Substitutions in a nanobody directed at a fungal cupin domain

The target was a cupin type-1 domain-containing protein from Polyporaceae, and the sequence used may represent one domain of it.

Target sequence: MLTQALKQLALAAFVAFAALPTSAKDALQVTAIVGKDMKSTVECWTLDQEYMNVRGMKIQHIGDLTKATYTEMPSDKDFEQGLYTAPNLQFFVIIEGNATITFPTSDEILHVKQGLLYAATDNAATSELGHITVVRAGSRILQLPFKDGVIPEHTSIPGECGKAASQPVRDEL

The binder was a nanobody (VHH) of 114 residues, with this starting sequence: QVQLVESGGGLVQAGGSLRLSCAASGSIFDINRMGWYRQAPGKQRELVAAIIKKGRIYYADSVKGRFTLSRDNAKNTVYLQMNSLKPEDTAVYYCNVSKKLSYWGQGTQVTVSS

Predicted complex (target, then binder):
């Protein structure tokens, strides 16, 4: 009786903790370059498409994608792109290499890491200036535009994925 | 194909002025996507000023009130008037146009002596 009641209370408390923000969920998180208030910035997305765990394989559906491109950057020097808004709403992956994205409207720096899935949705309709990109020489890039420009359903929090929010409120004035 | 030619750099004393020019030629460019960037030794290339949508001009905070970007559409040329120059303005200045691809000039050196 008591042991069963304690297990029920512990389960209820655990379920209450499981109702915490989506960051406690195992679904794929994607760092996204987005337009917000006509400025480009970084968010962390949790995708809302089907998610499965099959014997430890974490399988995330990422939506309908079309007109994918594979790009091999020249190997002799870095590629520098000035102010640029995303011409397609897309996912992208740097298969090999890396990139750095900076923003004229903030001090944010996004270091695009090899092998991670990213999104870019800061198009001309949502961002006045876009972002600035440096791609390392010899990088290989997969770009995966969203079919019909339909952004996959997601929830988001500010900032790059994997950078824990340390302070929700500024402590000093 | 787009070609960008910068000119007007040089050595100037602090408080002085310089005017940079960037003439654009070739097919398929957009003067409303032209701007100026600079790179000091050991630093990343940074935006200085750019023409953006609807002819509006963006300035970096470090140059607001001192630098003026202008254009001559008939000559496909943008200018950067740099007044009240400071030693920290010392850099190679690059003209850029960014559309689907980014095109850069070869750069022009600006050196501000104290």
């Amino acid at each position: 009786m008591l042991t069963q009641a304690l297990k029920q209370l512990a389960l209820a408390a655990f379920v209450a903790f499981a109702a915490l923000p989506t960051s406690a969920k195992d679904a794929l998180q994607v760092t996204a370059i987005v337009g917000k208030d006509m400025k480009s910035t970084v968010e962390c997305w949790t995708l809302d498409q089907e998610y499965m765990n099959v014997r430890g394989m974490k399988i995330q559906h990422i939506g309908d994608l079309t007109k994918a491109t594979y790009t091999e950057m020249p190997s002799d020097k870095d590629f520098e792109q000035g102010l640029y808004t995303a011409p397609n709403l897309q996912f992208f992956v740097i298969i090999e290499g890396n990139a750095t994205i900076t923003f004229p409207t903030s001090d944010e720096i996004l270091h695009v890491k090899q092998g991670l899935l990213y999104a870019a949705t800061d198009n001309a309709a949502t961002s006045e200036l876009g972002h600035i990109t440096v791609v390392r020489a010899g990088s290989r890039i997969l770009q995966l535009p969203f079919k019909d420009g339909v952004i996959p359903e997601h929830t988001s929090i500010p900032g790059e994925c994997g950078k824990a929010a340390s302070q929700p409120v500024r402590d000093e004035l | 194909q787009v070609q960008l030619v910068e000119s007007g750099g040089g050595l100037v004393q602090a408080g002085g002025s310089l005017r940079l020019s960037c003439a654009a030629s070739g097919s398929i460019f957009d003067i409303n996507r032209m701007g100026w960037y600079r790179q000091a030794p050991g630093k990343q290339r940074e935006l200085v000023a750019a023409i953006i949508k609807k002819g509006r001009i963006y300035y970096a905070d470090s140059v607001k009130g001192r630098f003026t970007l202008s254009r001559d559409n008939a000559k496909n040329t943008v200018y950067l008037q740099m007044n009240s120059l400071k030693p920290e303005d010392t850099a190679v200045y690059y003209c850029n146009v960014s559309k689907k691809l980014s095109y850069w000039g070869q750069g022009t050196q600006v050196t501000v002596s104290s």

The site on the target comprised strand residues E80, Q81 and I132 and loop residues G82, L83, Y84, T85, P87, P104, A124, E128, L129 and G130. Residues were numbered sequentially along each chain, without an antibody numbering scheme. All structures and effects on binding were computed, and none was tested experimentally.

In the starting model, the binder's framework supplied much of the interface. Y37 lay against target G82 and I132 and hydrogen-bonded to the L83 backbone, R45 formed a salt bridge with target E80, and L47 touched target L83. W104 rested on target E80 and G82 and hydrogen-bonded to the E80 backbone. Among the binding loops, CDR2 met target P104, E128 and L129, while CDR3 met Q81 and G82. Each candidate was made from the best design so far, the incumbent, and compared with it.

1. The N32L variant was predicted to perform far worse against the target than the incumbent. Binder N32, in CDR1, had no stable target contact, yet with leucine there the binder could not be placed reliably. The contacts did not explain the loss.

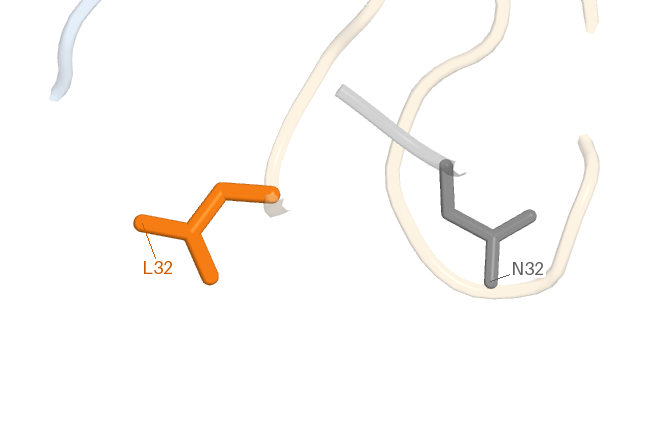
N32L overlaid on the earlier pose, with the old side chain gray and the new one orange; target residues, blue in other close-ups, were too distant to draw. The close-ups each come from a single predicted structure, whose polar contacts are dashed; the description keeps to bonds found in a majority of the models.

2. S102N yielded a binder expected to grip the target far less firmly than the incumbent. Binder S102, in CDR3, had lain against target Q81, bonded to it through its own backbone, and hydrogen-bonded to the G82 backbone. The variant had no dependable pose. The longer amide may have been a poor fit so close to the target's main chain.

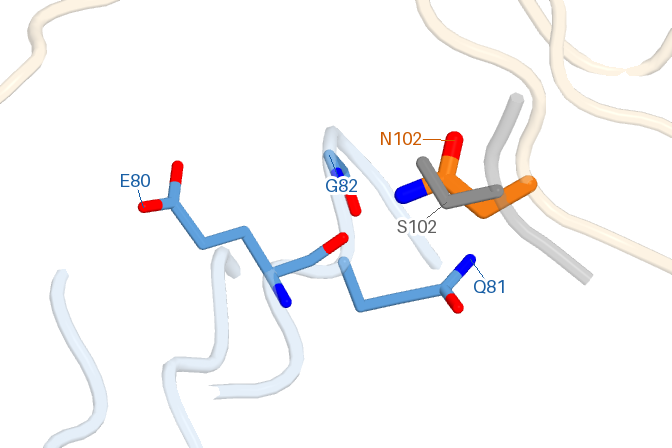
S102N overlaid on the earlier pose, with target E80, Q81 and G82.

3. R56T and L101G together greatly weakened predicted binding. Binder R56, in CDR2, had formed a salt bridge with target E128, while L101, in CDR3, had only grazed Q81. No convincing complex emerged. Loss of the charge pair or added loop flexibility from glycine could have contributed, but the effects were not separated.

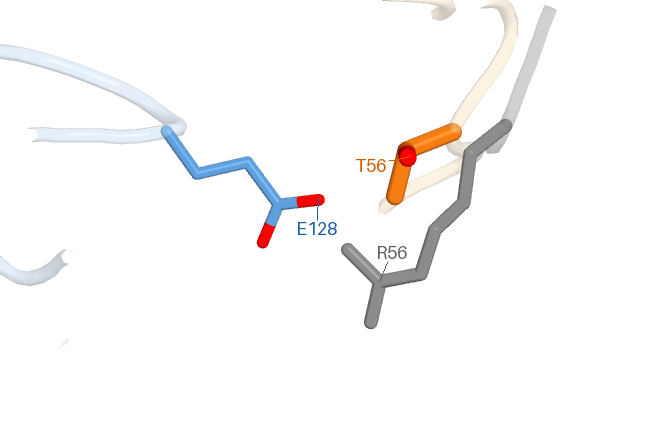
R56T overlaid on the earlier pose, with target E128.

4. If S102T were made in this incumbent, the model indicated, binding would probably be severely compromised. Threonine retained a hydroxyl and added a methyl group, but the binder's placement became too uncertain to tell whether the bonds to target Q81 and G82 survived. The contacts offered no clear cause for so large an effect.

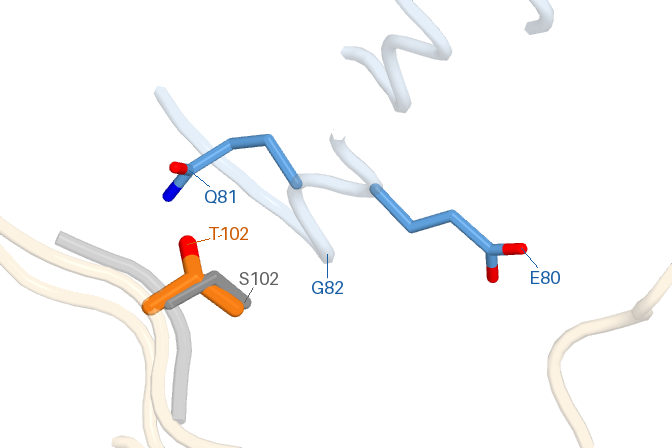
S102T overlaid on the earlier pose, with target E80, Q81 and G82.

5. Judged against the incumbent, the S98G variant's modeled hold on the target was far looser. Binder S98, in CDR3, had touched target G82 and hydrogen-bonded to its backbone. Glycine removed the side chain and may also have made the loop more mobile; no reliable binding arrangement was found.

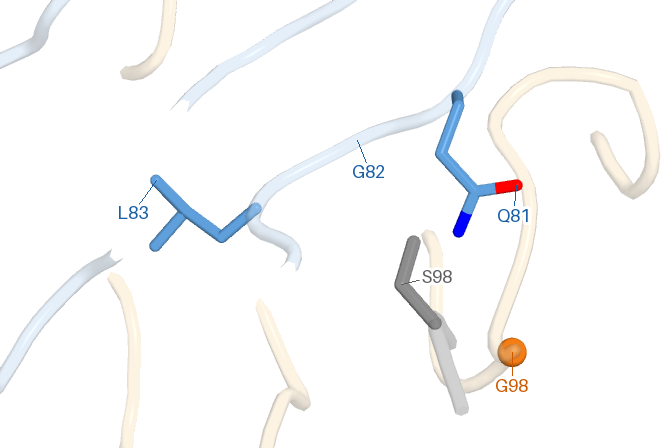
S98G overlaid on the earlier pose, with target Q81, G82 and L83.

6. The K100R variant performed about on par with the incumbent in the predictions. Lysine and arginine at this CDR3 position both only brushed target Q81 and Y84, consistent with a peripheral site where either positive side chain would serve. The starting design remained the incumbent.

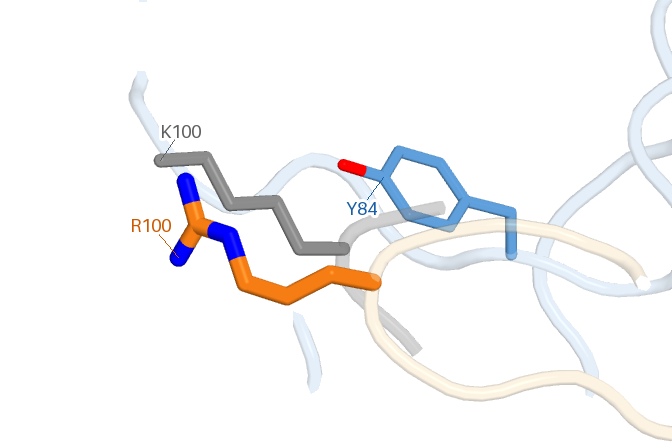
K100R, with target Y84.

7. K99Y yielded a binder predicted to grip the target more firmly, and it became the incumbent. Binder K99, in CDR3, had made marginal contact with target Q81 and Y84, and the tyrosine merely skimmed Y84. The contacts therefore did not account for the gain, although an effect on loop shape or local charge was possible.

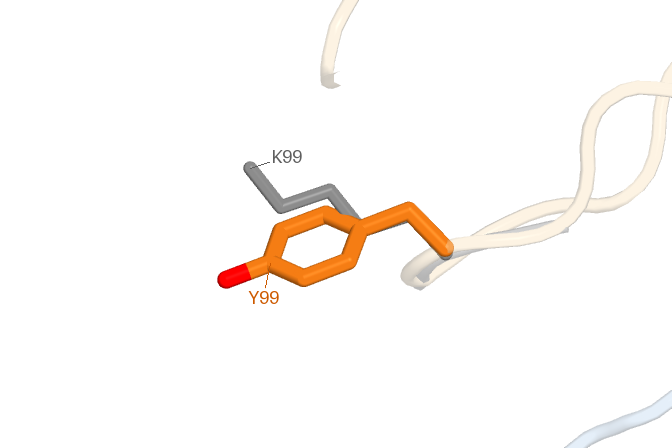
K99Y, with no target residue near enough to draw.

8. I52S and R56V, both in CDR2, greatly strengthened computed binding and were carried forward. Binder I52 had rested against target E128 and L129, and R56 had formed a salt bridge with E128. Afterward, S52 hydrogen-bonded to E128, and both S52 and V56 lay against it. The pose shifted, bringing binder R33 onto target L83 and L129 and into a hydrogen bond with the E128 backbone. Binder K53 lost its bond to the target A124 backbone, and binder Y58 and S102 lost their packing against L129 and Q81, respectively. Smaller side chains may have let the binder settle more favorably while still giving the glutamate a polar partner, but neither substitution could be credited alone.

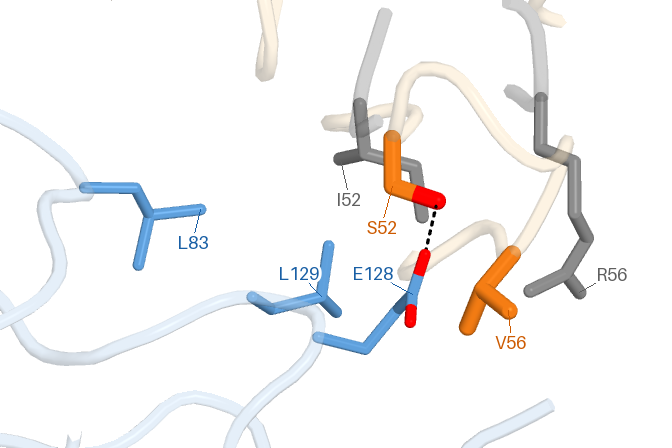
I52S and R56V, with target L83, E128 and L129.

9. With K100D, predicted binding was essentially untouched, and the incumbent was kept. Binder K100 had grazed target Y84, and aspartate grazed Y84 and T85. Together with the arginine result, this reversal suggested that charge mattered little at this position.

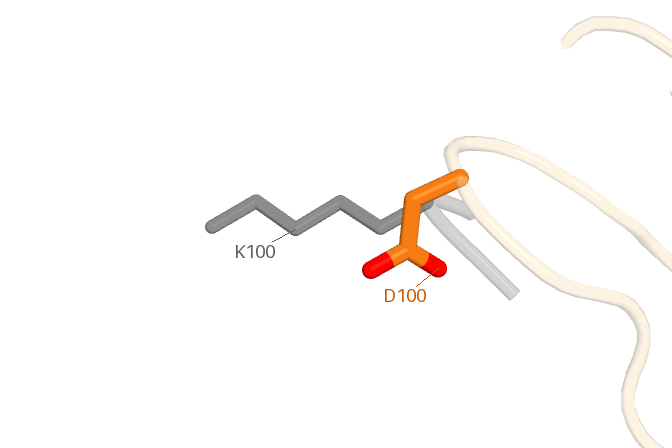
K100D, with no target residue near enough to draw.

10. The S52Y variant's computed hold was far looser than the incumbent's. Binder S52 had sat against target E128 and hydrogen-bonded to it, whereas the tyrosine variant could not be positioned with confidence. Tyrosine also carried a hydroxyl, but on a large ring that probably did not fit the space serine occupied.

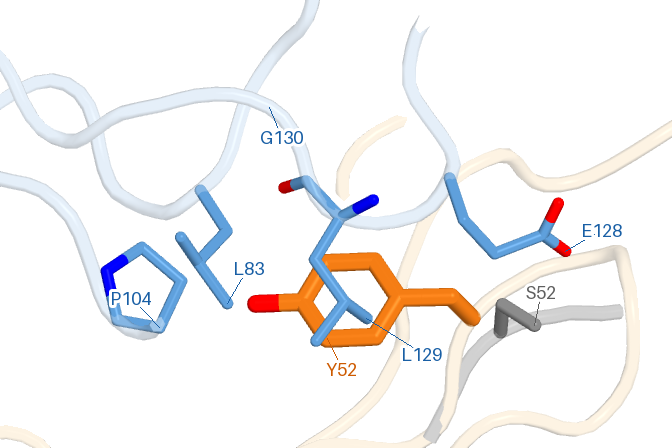
S52Y overlaid on the earlier pose, with target L83, P104, E128, L129 and G130.

11. The variant combining I57S and S102E was predicted to perform far worse than the incumbent. Binder I57, in CDR2, had no persistent target contact, while S102 had hydrogen-bonded to target Q81 and the G82 backbone. No trustworthy pose resulted. A long, negative glutamate near target E80 was a plausible cause, but losing I57 might also have disturbed the binder's own structure.

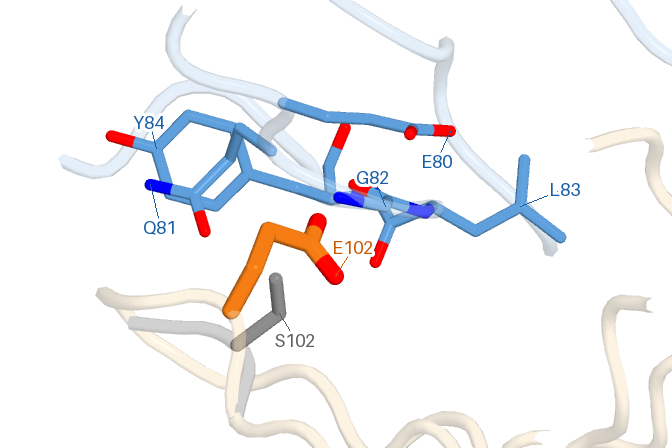
S102E overlaid on the earlier pose, with target E80, Q81, G82, L83 and Y84.

12. R33I yielded a binder expected to grip the target more firmly, and it became the incumbent. Binder R33, in CDR1, had lain against target L83, Y84 and L129 and hydrogen-bonded to T85 and the E128 backbone. Isoleucine kept the packing and gave up those bonds. Meanwhile, binder N32 gained a hydrogen bond to target T85, and binder S98 came against Y84. A compact nonpolar side chain apparently suited this largely hydrophobic patch better than a flexible, charged one.

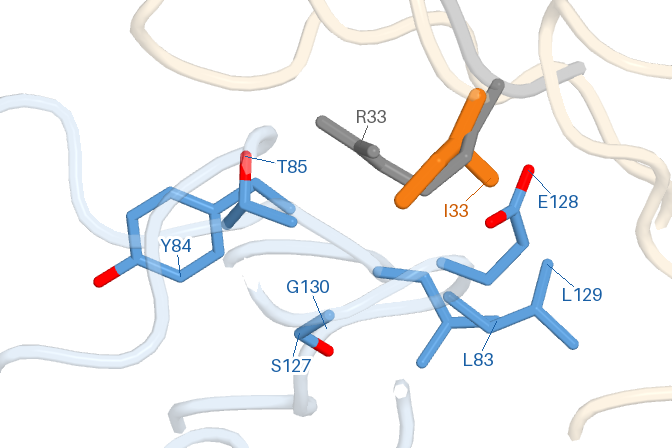
R33I, with target L83, Y84, T85 and S127 through G130.

13. K54R left modeled binding about unchanged and was not retained. Binder K54, in CDR2, had rested against target E128; arginine did the same and added a salt bridge. The cost of drawing charged groups away from water may have offset their attraction.

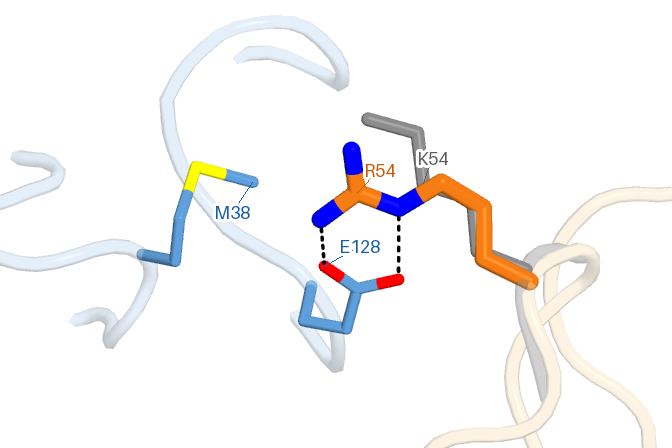
K54R, with target M38 and E128.

14. If I33A were made, binding would be expected to suffer. Binder I33 had packed against target L83, Y84 and L129, whereas alanine scarcely reached the leucines. Elsewhere, binder Y37, Y58 and S102 gained packing with target I132, L129 and Q81, respectively, while L101 lost it with Q81 and S102 with G82. The result suggested that position 33 needed nonpolar bulk to cover the patch, and isoleucine was kept.

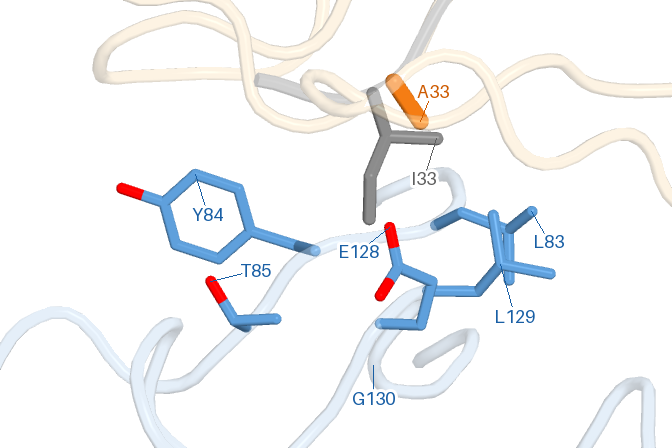
I33A, with target L83, Y84, T85, E128, L129 and G130.

15. The L101Y variant's predicted hold was neither appreciably firmer nor looser than the incumbent's. Binder L101 had touched target Q81, and tyrosine extended that contact to P87. Binder K100 also reached P87, but N32 lost its hydrogen bond to target T85. These changes may have canceled out, and leucine was retained.

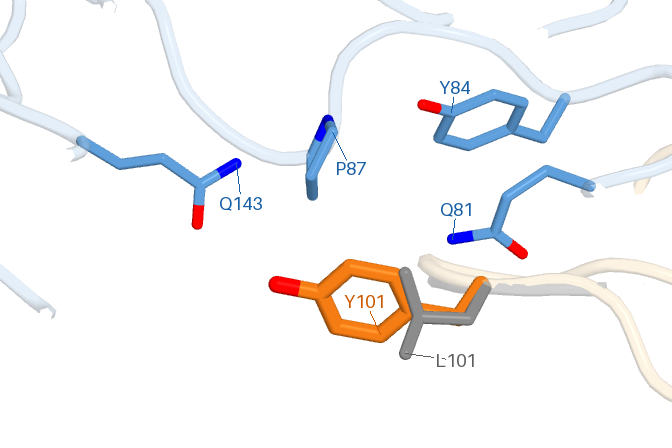
L101Y, with target Q81, Y84, P87 and Q143.

16. The S98K variant performed far worse than the incumbent in the computed comparison. Binder S98 had been lying against target Y84, and with lysine no well-defined complex was obtained. The long, charged side chain probably crowded the interface. Since glycine had also fared poorly, the position appeared to favor a small side chain over either a large one or none.

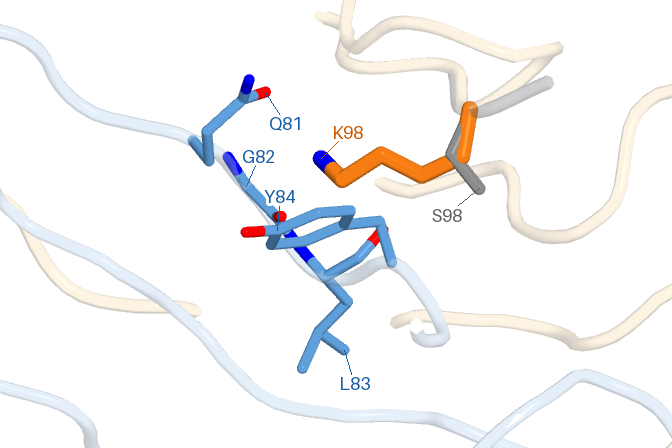
S98K overlaid on the earlier pose, with target Q81, G82, L83 and Y84.

17. S102T, made in the current incumbent, yielded a binder predicted to grip about as firmly, and it was not adopted. Threonine preserved serine's hydrogen bonds to target Q81 and the G82 backbone, stayed against G82, and also touched Y84. The same substitution had fared far worse in candidate 4, so its effect depended on the surrounding design. The intervening substitutions and shift in pose may have made room for the methyl group.

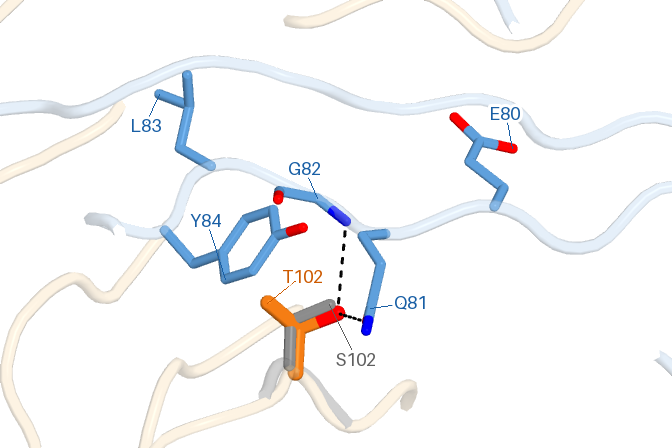
S102T, with target E80, Q81, G82, L83 and Y84.

The best design overall was candidate 12, which carried R33I, I52S, R56V and K99Y. It was predicted to bind far better than the starting design, and its interface was modeled with confidence.

Final sequence: QVQLVESGGGLVQAGGSLRLSCAASGSIFDINIMGWYRQAPGKQRELVAAISKKGVIYYADSVKGRFTLSRDNAKNTVYLQMNSLKPEDTAVYYCNVSYKLSYWGQGTQVTVSS

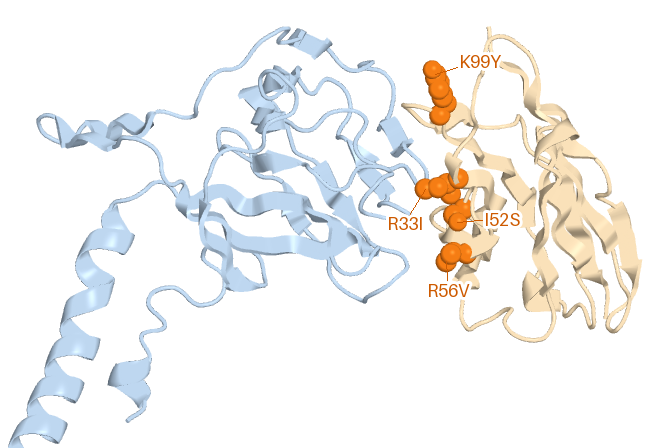
The final complex, with the target pale blue, the binder pale orange and the side chains that differed from the start as orange spheres.

Overall, the predictions favored a binder that hydrogen-bonded along target E80 to L83 and covered the patch formed by L83, Y84 and L129. In the binder's framework, aromatic Y37 and W104 bonded to the target backbone, positive R45 paired with E80, and nonpolar L47 met L83 and I132, although none of these was varied. In the loops, the models favored a substantial nonpolar side chain at binder position 33 and, around target E128, a small hydrogen-bonding residue at 52 combined with valine at 56. They also favored asparagine at 32 beside target T85, serine at 98 beside Y84, and serine at 102 beside Q81 and G82, with threonine tolerated there only in the later design. Tyrosine at 99 helped for reasons the contacts did not reveal.

The predictions argued against large side chains at binder positions 52 and 98, longer ones at 102, leucine at 32, alanine at 33 and glycine at 98. Changing the charge at 100, enlarging 101 or adding a salt bridge from 54 brought no clear predicted benefit.